The target is a phospholipid-binding protein of the PBP family, from the Terrabacteria group, and the sequence shown may be only one domain of it: MNSPQAAQFTLSSDCIDDDGRFRTRYTGRGEDVSPELRLHGLDARAKTLAVALEDLTHPLFGTMAHWVAWNIPAGELIPEAIRPGRISPGTGIVQGTAYGLHRYRGPKPPRGTTHTYRFTVYALDTVLRLSDRSRLPGLKRAIAGHVLQQAELFGTYESCLRPRRPGA
The binder is a 76-residue minibinder, and the design that every later change builds on is this one: GLTIEELVDLAERLILEGFPKLKNNPLFRKFVKEEFSEFREDVKKVEDKKEQQRMVVDLFLEQAEYFSEAEEKANQ

Structure prediction before any mutation:
Amino acid sequence: MNSPQAAQFTLSSDCIDDDGRFRTRYTGRGEDVSPELRLHGLDARAKTLAVALEDLTHPLFGTMAHWVAWNIPAGELIPEAIRPGRISPGTGIVQGTAYGLHRYRGPKPPRGTTHTYRFTVYALDTVLRLSDRSRLPGLKRAIAGHVLQQAELFGTYESCLRPRRPGA
Amino acid sequence: GLTIEELVDLAERLILEGFPKLKNNPLFRKFVKEEFSEFREDVKKVEDKKEQQRMVVDLFLEQAEYFSEAEEKANQ
């Protein structure tokens, strides 16, 4: 990574509202689908993207991975609702292991609590040859020396003490 | 061999009992039980038995790594 000018490469998503909160659709209290992520200022040399979602406030671990994916075709849009599975047919997107699963697993803090989460997107100059059983630490090791740009997006989610009623 | 349900039960027990400094911590026990409960719902959506087995092993290894690190920090 050549520059601390992270402001040129940024990450946004409608999954985070204007108050910085996850919309419930993208959480374990809703449909739990991966959000669309929009990249701004992507380097033309980028060949693939990698993405992770982390809980930064886990009471036992401090930080815990919720999702890890890589070999996303470079572009300004990571699509919503990436289908669960190790490798997406047609695109080659690889979802590694988090919670023993190969899928996005969104925020679901204990009822009555609020946790803080971070998406990180890495723009890479290569296609990774990394096992789909890899977790986030393995991804971080594999991308060393290949990261052109990196951006973060933070959000919070509060699990209400009682489930919300639809339409109420 | 073991059924997937028996394998998940075994993995859960090994995690619950495998970390002496954490095993009696109520937060630890609640976290593990909730994570395995949710995992059971996810794994039964998978039709391939070998894939189910790989998922259980992967969950076990991930949880063991996290709790090993947590236990080491408790020694500091």

Everything that follows, structures and outcomes alike, was computed, with each outcome read from how well a model judged the interface; nothing was measured at the bench.

The binder used two of its helices, helix 2 and helix 3, against a site on the target built mostly from loops. One part of that site was greasy: the target's H58, P59, L60 and F61, with M64 on a neighboring strand. In the starting design, the binder's L27, F31, Y66, F67 and A70 covered it. A second part was the loop of the target's Y99, G100 and L101, met by the binder's E35, F39, D42, L59 and E62. Around these lay many target arginines and a lysine. The binder's E35 and E38 paired with R105, E38 also with K108, D42 with R103, E51 with R86, D58 with R133 and E65 with R135. The binder's R54 sat near the target's R86, which carries the same positive charge.

The first variant was E51D, on helix 3. With E51D introduced, the predicted affinity of the binder for the target fell by a large margin. E51 had formed a salt bridge with the target's R86, but the model could no longer place the D51 variant with confidence, so its contacts can't be read. Aspartate keeps the negative charge on a shorter side chain, so lost reach is a plausible reason. The starting design remained the best design so far.

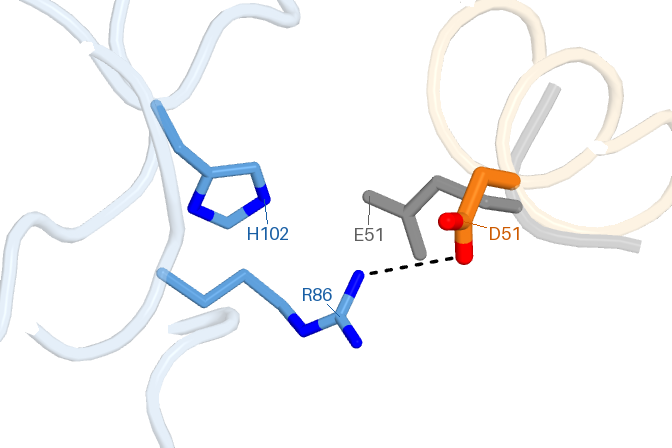
Close-up of E51D, with the old side chain in gray, the new one in orange, and the target's R86 and H102 in blue. The close-ups each come from a single predicted structure, whose polar contacts are dashed; a bond that most other predictions lack is treated as absent in the text.

Next came E65M, further along helix 3. The likely effect of E65M, by the model's prediction, is that binding gets much weaker. E65 had held the target's R135 through a salt bridge, and with M65 the predicted placement became unreliable. Methionine has similar bulk but no charge, so it probably can't replace that pairing. The mutation was dropped.

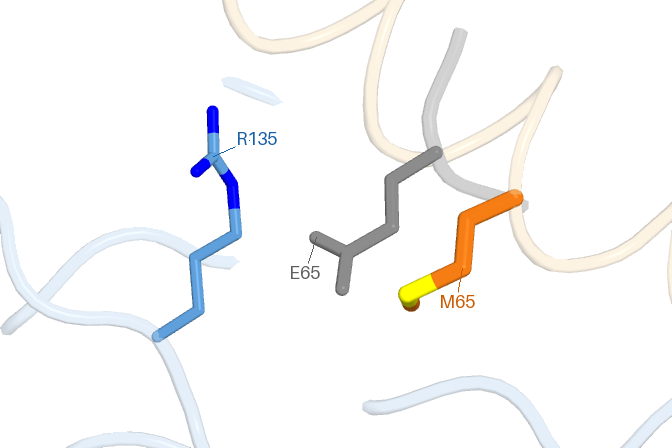
Close-up of E65M, with the target's R135 drawn.

The following variant returned to position 51 with E51Q. With E51Q, the binder appears, in the prediction, to bind the target far less tightly. Glutamine is nearly the same size as glutamate but neutral, so the salt bridge to the target's R86 was no longer possible, and again no trustworthy placement emerged. Taken with E51D, this suggests that position 51 needs both the charge and the length of glutamate. E51 stayed.

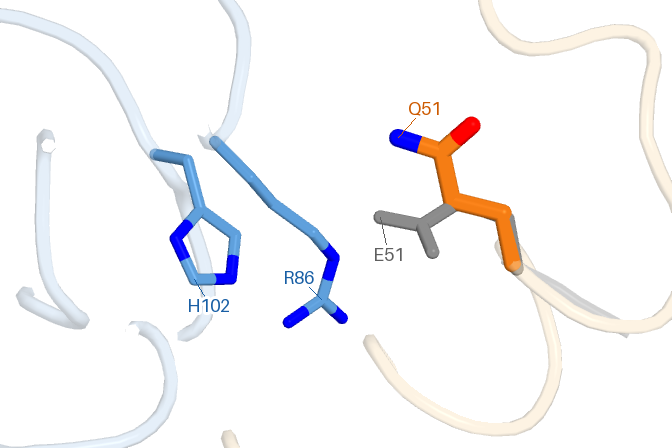
Close-up of E51Q, laid onto the earlier design's pose, with the target's R86 and H102 drawn.

E38W changed a residue on helix 2. Carrying E38W, the binder is, in relation to the best design so far, greatly impaired in its predicted binding. E38 had paired with the target's R105 and K108 and also lay against K108. The model gave no dependable arrangement for W38. Tryptophan is large and uncharged, so it likely gave up both pairings in a strongly positive spot. E38 was kept.

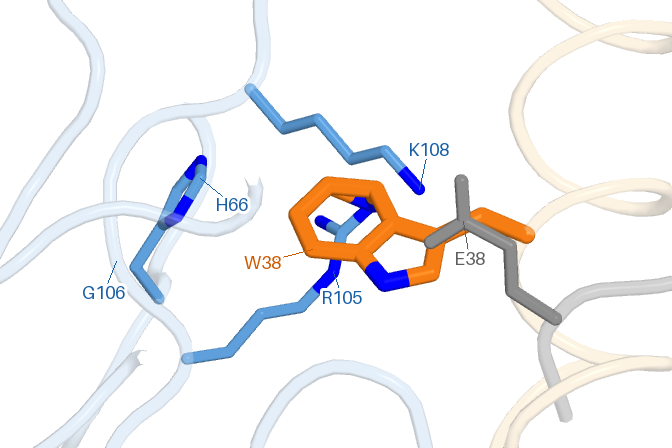
Close-up of E38W, with the target's H66, R105, G106 and K108 drawn.

L27K was tried at the greasy end of helix 2. With L27K introduced, the modelled affinity of the binder for the target fell sharply. L27 had rested on the target's P59 and L60; for K27 the binding position was too uncertain to interpret. A charged side chain is a poor match for two nonpolar neighbors, which may be the reason. The best design so far did not change.

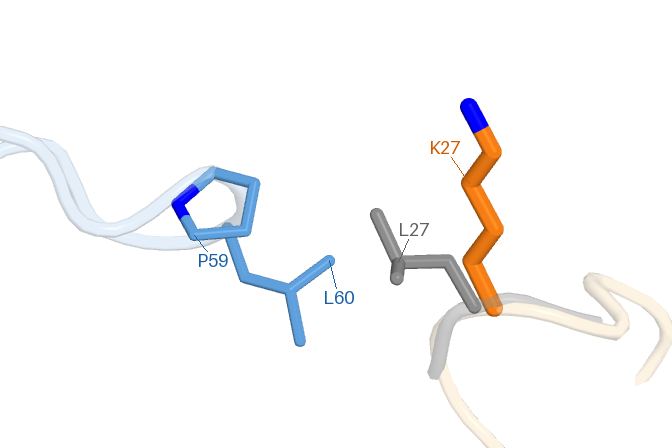
Close-up of L27K, laid onto the earlier design's pose, with the target's P59 and L60 drawn.

Then F39N, also on helix 2. The likely effect of F39N is that binding gets much weaker, again as a prediction. F39 had covered the target's G100 and L101 with its aromatic ring. Asparagine is smaller and polar, and probably can't cover the same surface; the model lost its confident placement of the binder. F39 remained.

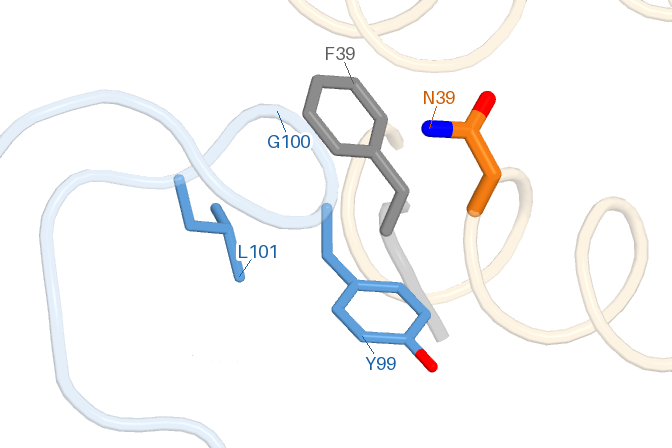
Close-up of F39N, with the target's Y99, G100 and L101 drawn.

Y66K replaced an aromatic residue on helix 3. With Y66K, the binder is predicted to bind the target more tightly, by a clear margin. Y66 had touched the target's F61 and M64 and hydrogen-bonded to the backbone of A65. K66 kept both side-chain neighbors and hydrogen-bonded to the backbone of T63 instead. Nearby, the binder's F28 gained contact with L60 and E62 with M64, while E62 lost a hydrogen bond to the backbone of G100 and A70 lost F61. Lysine's long, partly nonpolar chain may suit a place that offers both greasy and polar partners. K66 was carried forward.

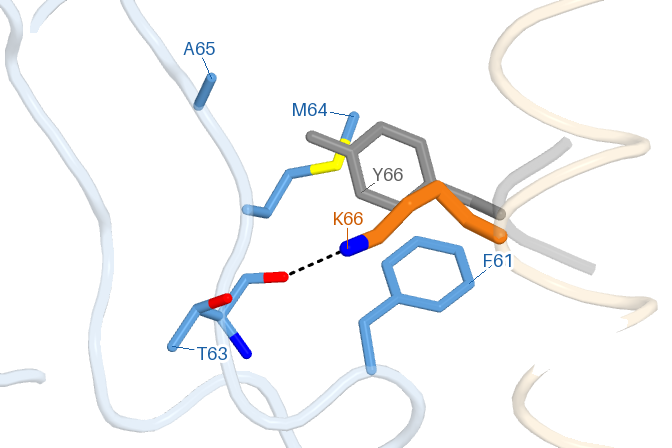
Close-up of Y66K, with the target's F61, T63, M64 and A65 drawn.

On that design, F31Y was made in helix 2. Carrying F31Y, the binder is, in relation to the best design so far, much improved in its predicted binding. F31 had lain against the target's H58, L60 and F61. Y31 kept H58 and L60, let go of F61, and took up P59 and P110. Tyrosine keeps the aromatic ring and adds a polar hydroxyl, which may suit this mixed surface, though the contacts alone don't account for so large a gain. Y31 joined K66 in the best design so far.

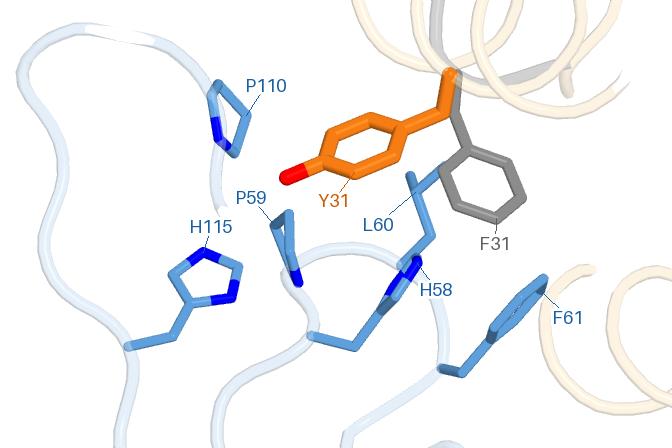
Close-up of F31Y, with the target's H58, P59, L60, F61, P110 and H115 drawn.

Q63M changed a helix 3 residue at the margin of the interface. With Q63M introduced, the predicted affinity of the binder for the target held steady. Q63 had only brushed the target's F61, M64 and Y99. M63 settled against Y99, and the binder's Y31 gained a hydrogen bond to that same tyrosine. These changes brought no predicted benefit, perhaps because this position contributes little. Q63 was retained.

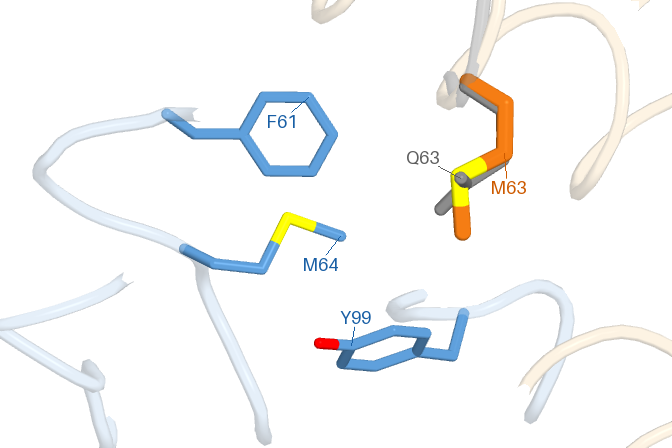
Close-up of Q63M, with the target's F61, M64 and Y99 drawn.

F39E put an acid where the phenylalanine stood. The likely effect of F39E is that binding gets much weaker, according to the model. F39 still covered the target's G100 and L101, and with E39 no reliable placement was found. Although the target's R105 is in the neighborhood, a negative charge apparently didn't make up for the lost nonpolar ring. F39 stayed.

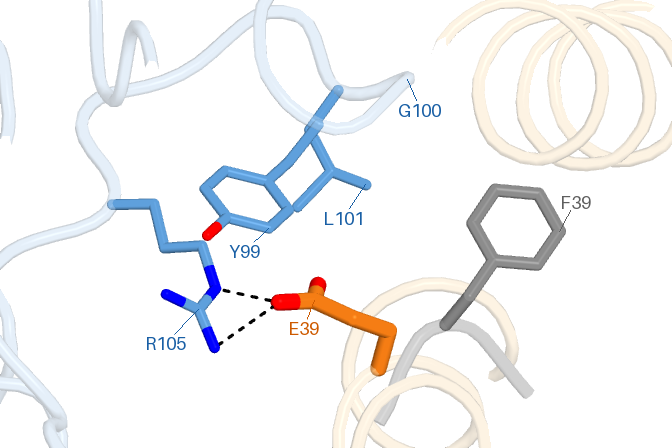
Close-up of F39E, with the target's Y99, G100, L101 and R105 drawn.

The next variant joined two mutations, F39H + E51H. With F39H + E51H, the binder appears, in the prediction, to bind the target far less tightly. F39 had been against the target's G100 and L101, and E51 paired with R86; the model couldn't settle on a position for the double variant. Histidine is more polar than phenylalanine and lacks glutamate's negative charge, so either change could have done harm, and the pair can't say which did. Neither was kept.

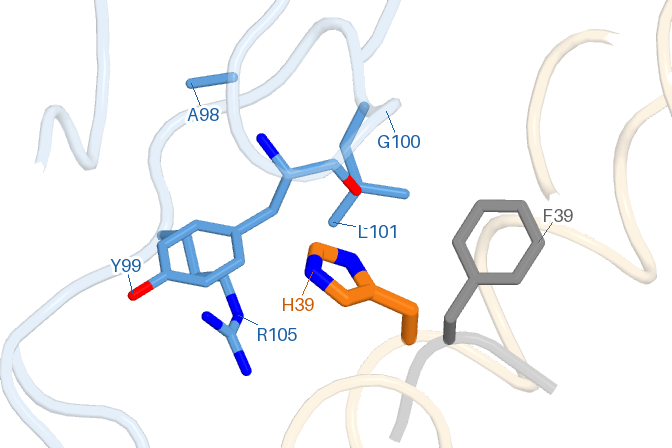
Close-up of F39H, laid onto the earlier design's pose, with the target's A98, Y99, G100, L101 and R105 drawn.

E65M was then tested again, now alongside Y31 and K66. Carrying E65M, the binder is, in relation to the best design so far, severely impaired in its predicted binding. This time there were contacts to read: where E65 had a salt bridge with the target's R135, M65 only grazed it. The loss of charge is again the likely reason. E65 was kept.

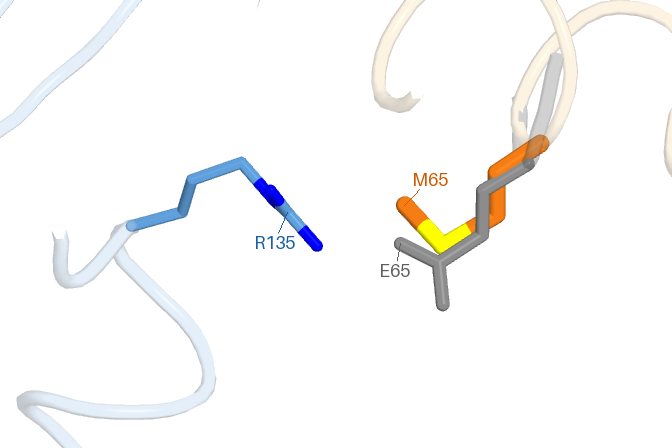
Close-up of E65M in the later design, with the target's R135 drawn.

E35K reversed a charge on helix 2. With E35K introduced, the computed affinity of the binder for the target fell. E35 had touched the target's Y99 and formed a salt bridge with R105. K35 still touched Y99 but now faced R105 with a matching positive charge, and the binder's L27 lost contact with P59. Repulsion in place of attraction is a reasonable explanation. The best design so far kept E35.

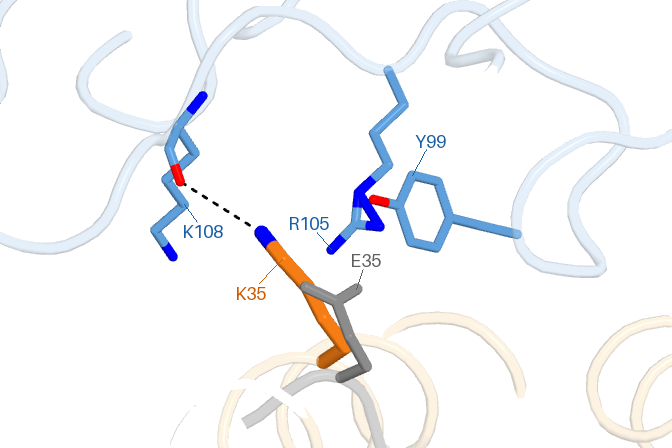
Close-up of E35K, with the target's Y99, R105 and K108 drawn.

E38D + R54E altered helix 2 and helix 3 together. The likely effect of E38D + R54E is that binding gets stronger, by a clear margin in the prediction. D38 kept everything E38 had: salt bridges with the target's R105 and K108, and contact with K108. At position 54, arginine had sat near the like-charged R86 while touching R133; E54 paired with both and still touched R133. Replacing repulsion with attraction may have helped, but the two mutations were never separated, so neither can be given the credit. Both were carried forward.

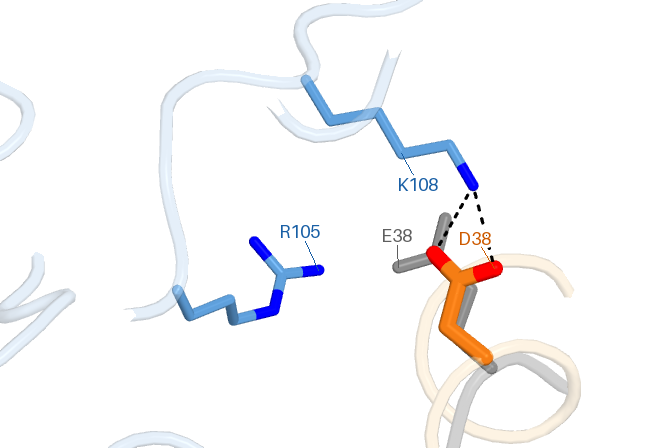
Close-up of E38D, with the target's R105 and K108 drawn.

D58E lengthened an acid on helix 3. With D58E, the binder appears, by prediction, to bind the target just as tightly. D58 had paired with the target's R133. E58 paired with R86 instead, and touched and hydrogen-bonded to T97 and H102, while the binder's E54 lost its contact and salt bridge with R133. The gains and losses may have roughly cancelled. D58 was retained.

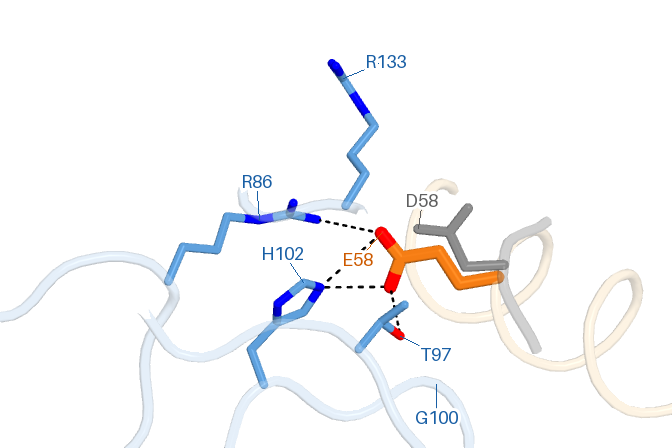
Close-up of D58E, with the target's R86, T97, G100, H102 and R133 drawn.

D58Q removed the charge at the same position. Carrying D58Q, the binder is, in relation to the best design so far, impaired in its predicted binding. The salt bridge to the target's R133 disappeared, leaving Q58 with only slight contact with T97, G100 and R133, and the binder's F39 lost G100. Since E58 had held its own, the missing negative charge is the likelier problem. D58 stayed.

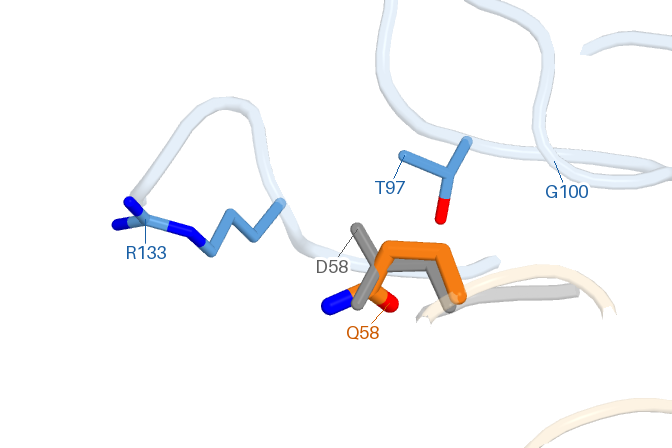
Close-up of D58Q, with the target's T97, G100 and R133 drawn.

E35K was also tried on the design with D38 and E54. With E35K introduced, the predicted affinity of the binder for the target fell by a large margin. K35 kept contact with the target's Y99 and hydrogen-bonded to the backbone of K108, but the salt bridge from E35 to R105 was gone. Elsewhere, the binder's F28 gained F61, Y31 exchanged P59 and a hydrogen bond to H115 for one to Y99, and L27 lost P59. The new contacts evidently didn't compensate, probably because a positive side chain is a poor fit among positive neighbors. E35 was kept.

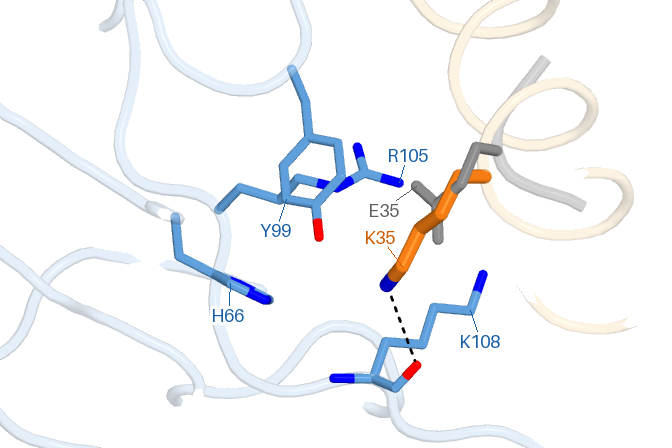
Close-up of E35K in the later design, with the target's H66, Y99, R105 and K108 drawn.

The best design overall therefore carries F31Y, E38D, R54E and Y66K, and is predicted to bind far better than the starting design: GLTIEELVDLAERLILEGFPKLKNNPLFRKYVKEEFSDFREDVKKVEDKKEQQEMVVDLFLEQAEKFSEAEEKANQ

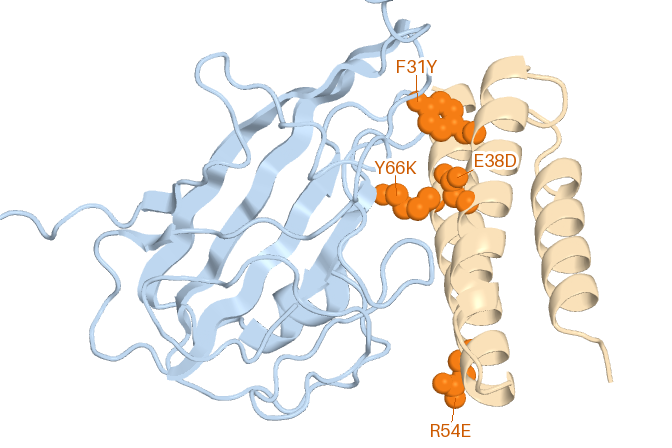
The whole final complex, with the target in pale blue, the binder in pale orange, and the side chains that differ from the start as orange spheres.

What this target seems to want, as far as the predictions go, is a row of well-placed acids around a nonpolar core. The predictions favor glutamate at 35, 51 and 65, facing the target's R105, R86 and R135. Lysine failed at 35 and methionine at 65, each in two designs, and at 51 even aspartate was too great a change. Position 58 needs a negative charge but accepts either acid. An acid is also favored at 38, where tryptophan failed. Aspartate at 38 and glutamate at 54 did well together, though their separate shares are unknown.

For the nonpolar core, the predictions favor leucine over lysine at 27, against the target's P59, and phenylalanine at 39, over G100 and L101. Asparagine and glutamate both failed at 39; histidine failed too, but only in company with E51H. An aromatic residue suits 31, with tyrosine favored over phenylalanine beside H58, P59 and P110. Position 66 shows that a positive charge isn't ruled out everywhere: lysine was favored there, near F61, M64 and the backbone of T63, away from the arginines that the acids hold. Position 63 appears to matter little. The main things to avoid are removing or reversing a charge that faces a target arginine, and putting polar or charged side chains where leucine or phenylalanine covers the loops.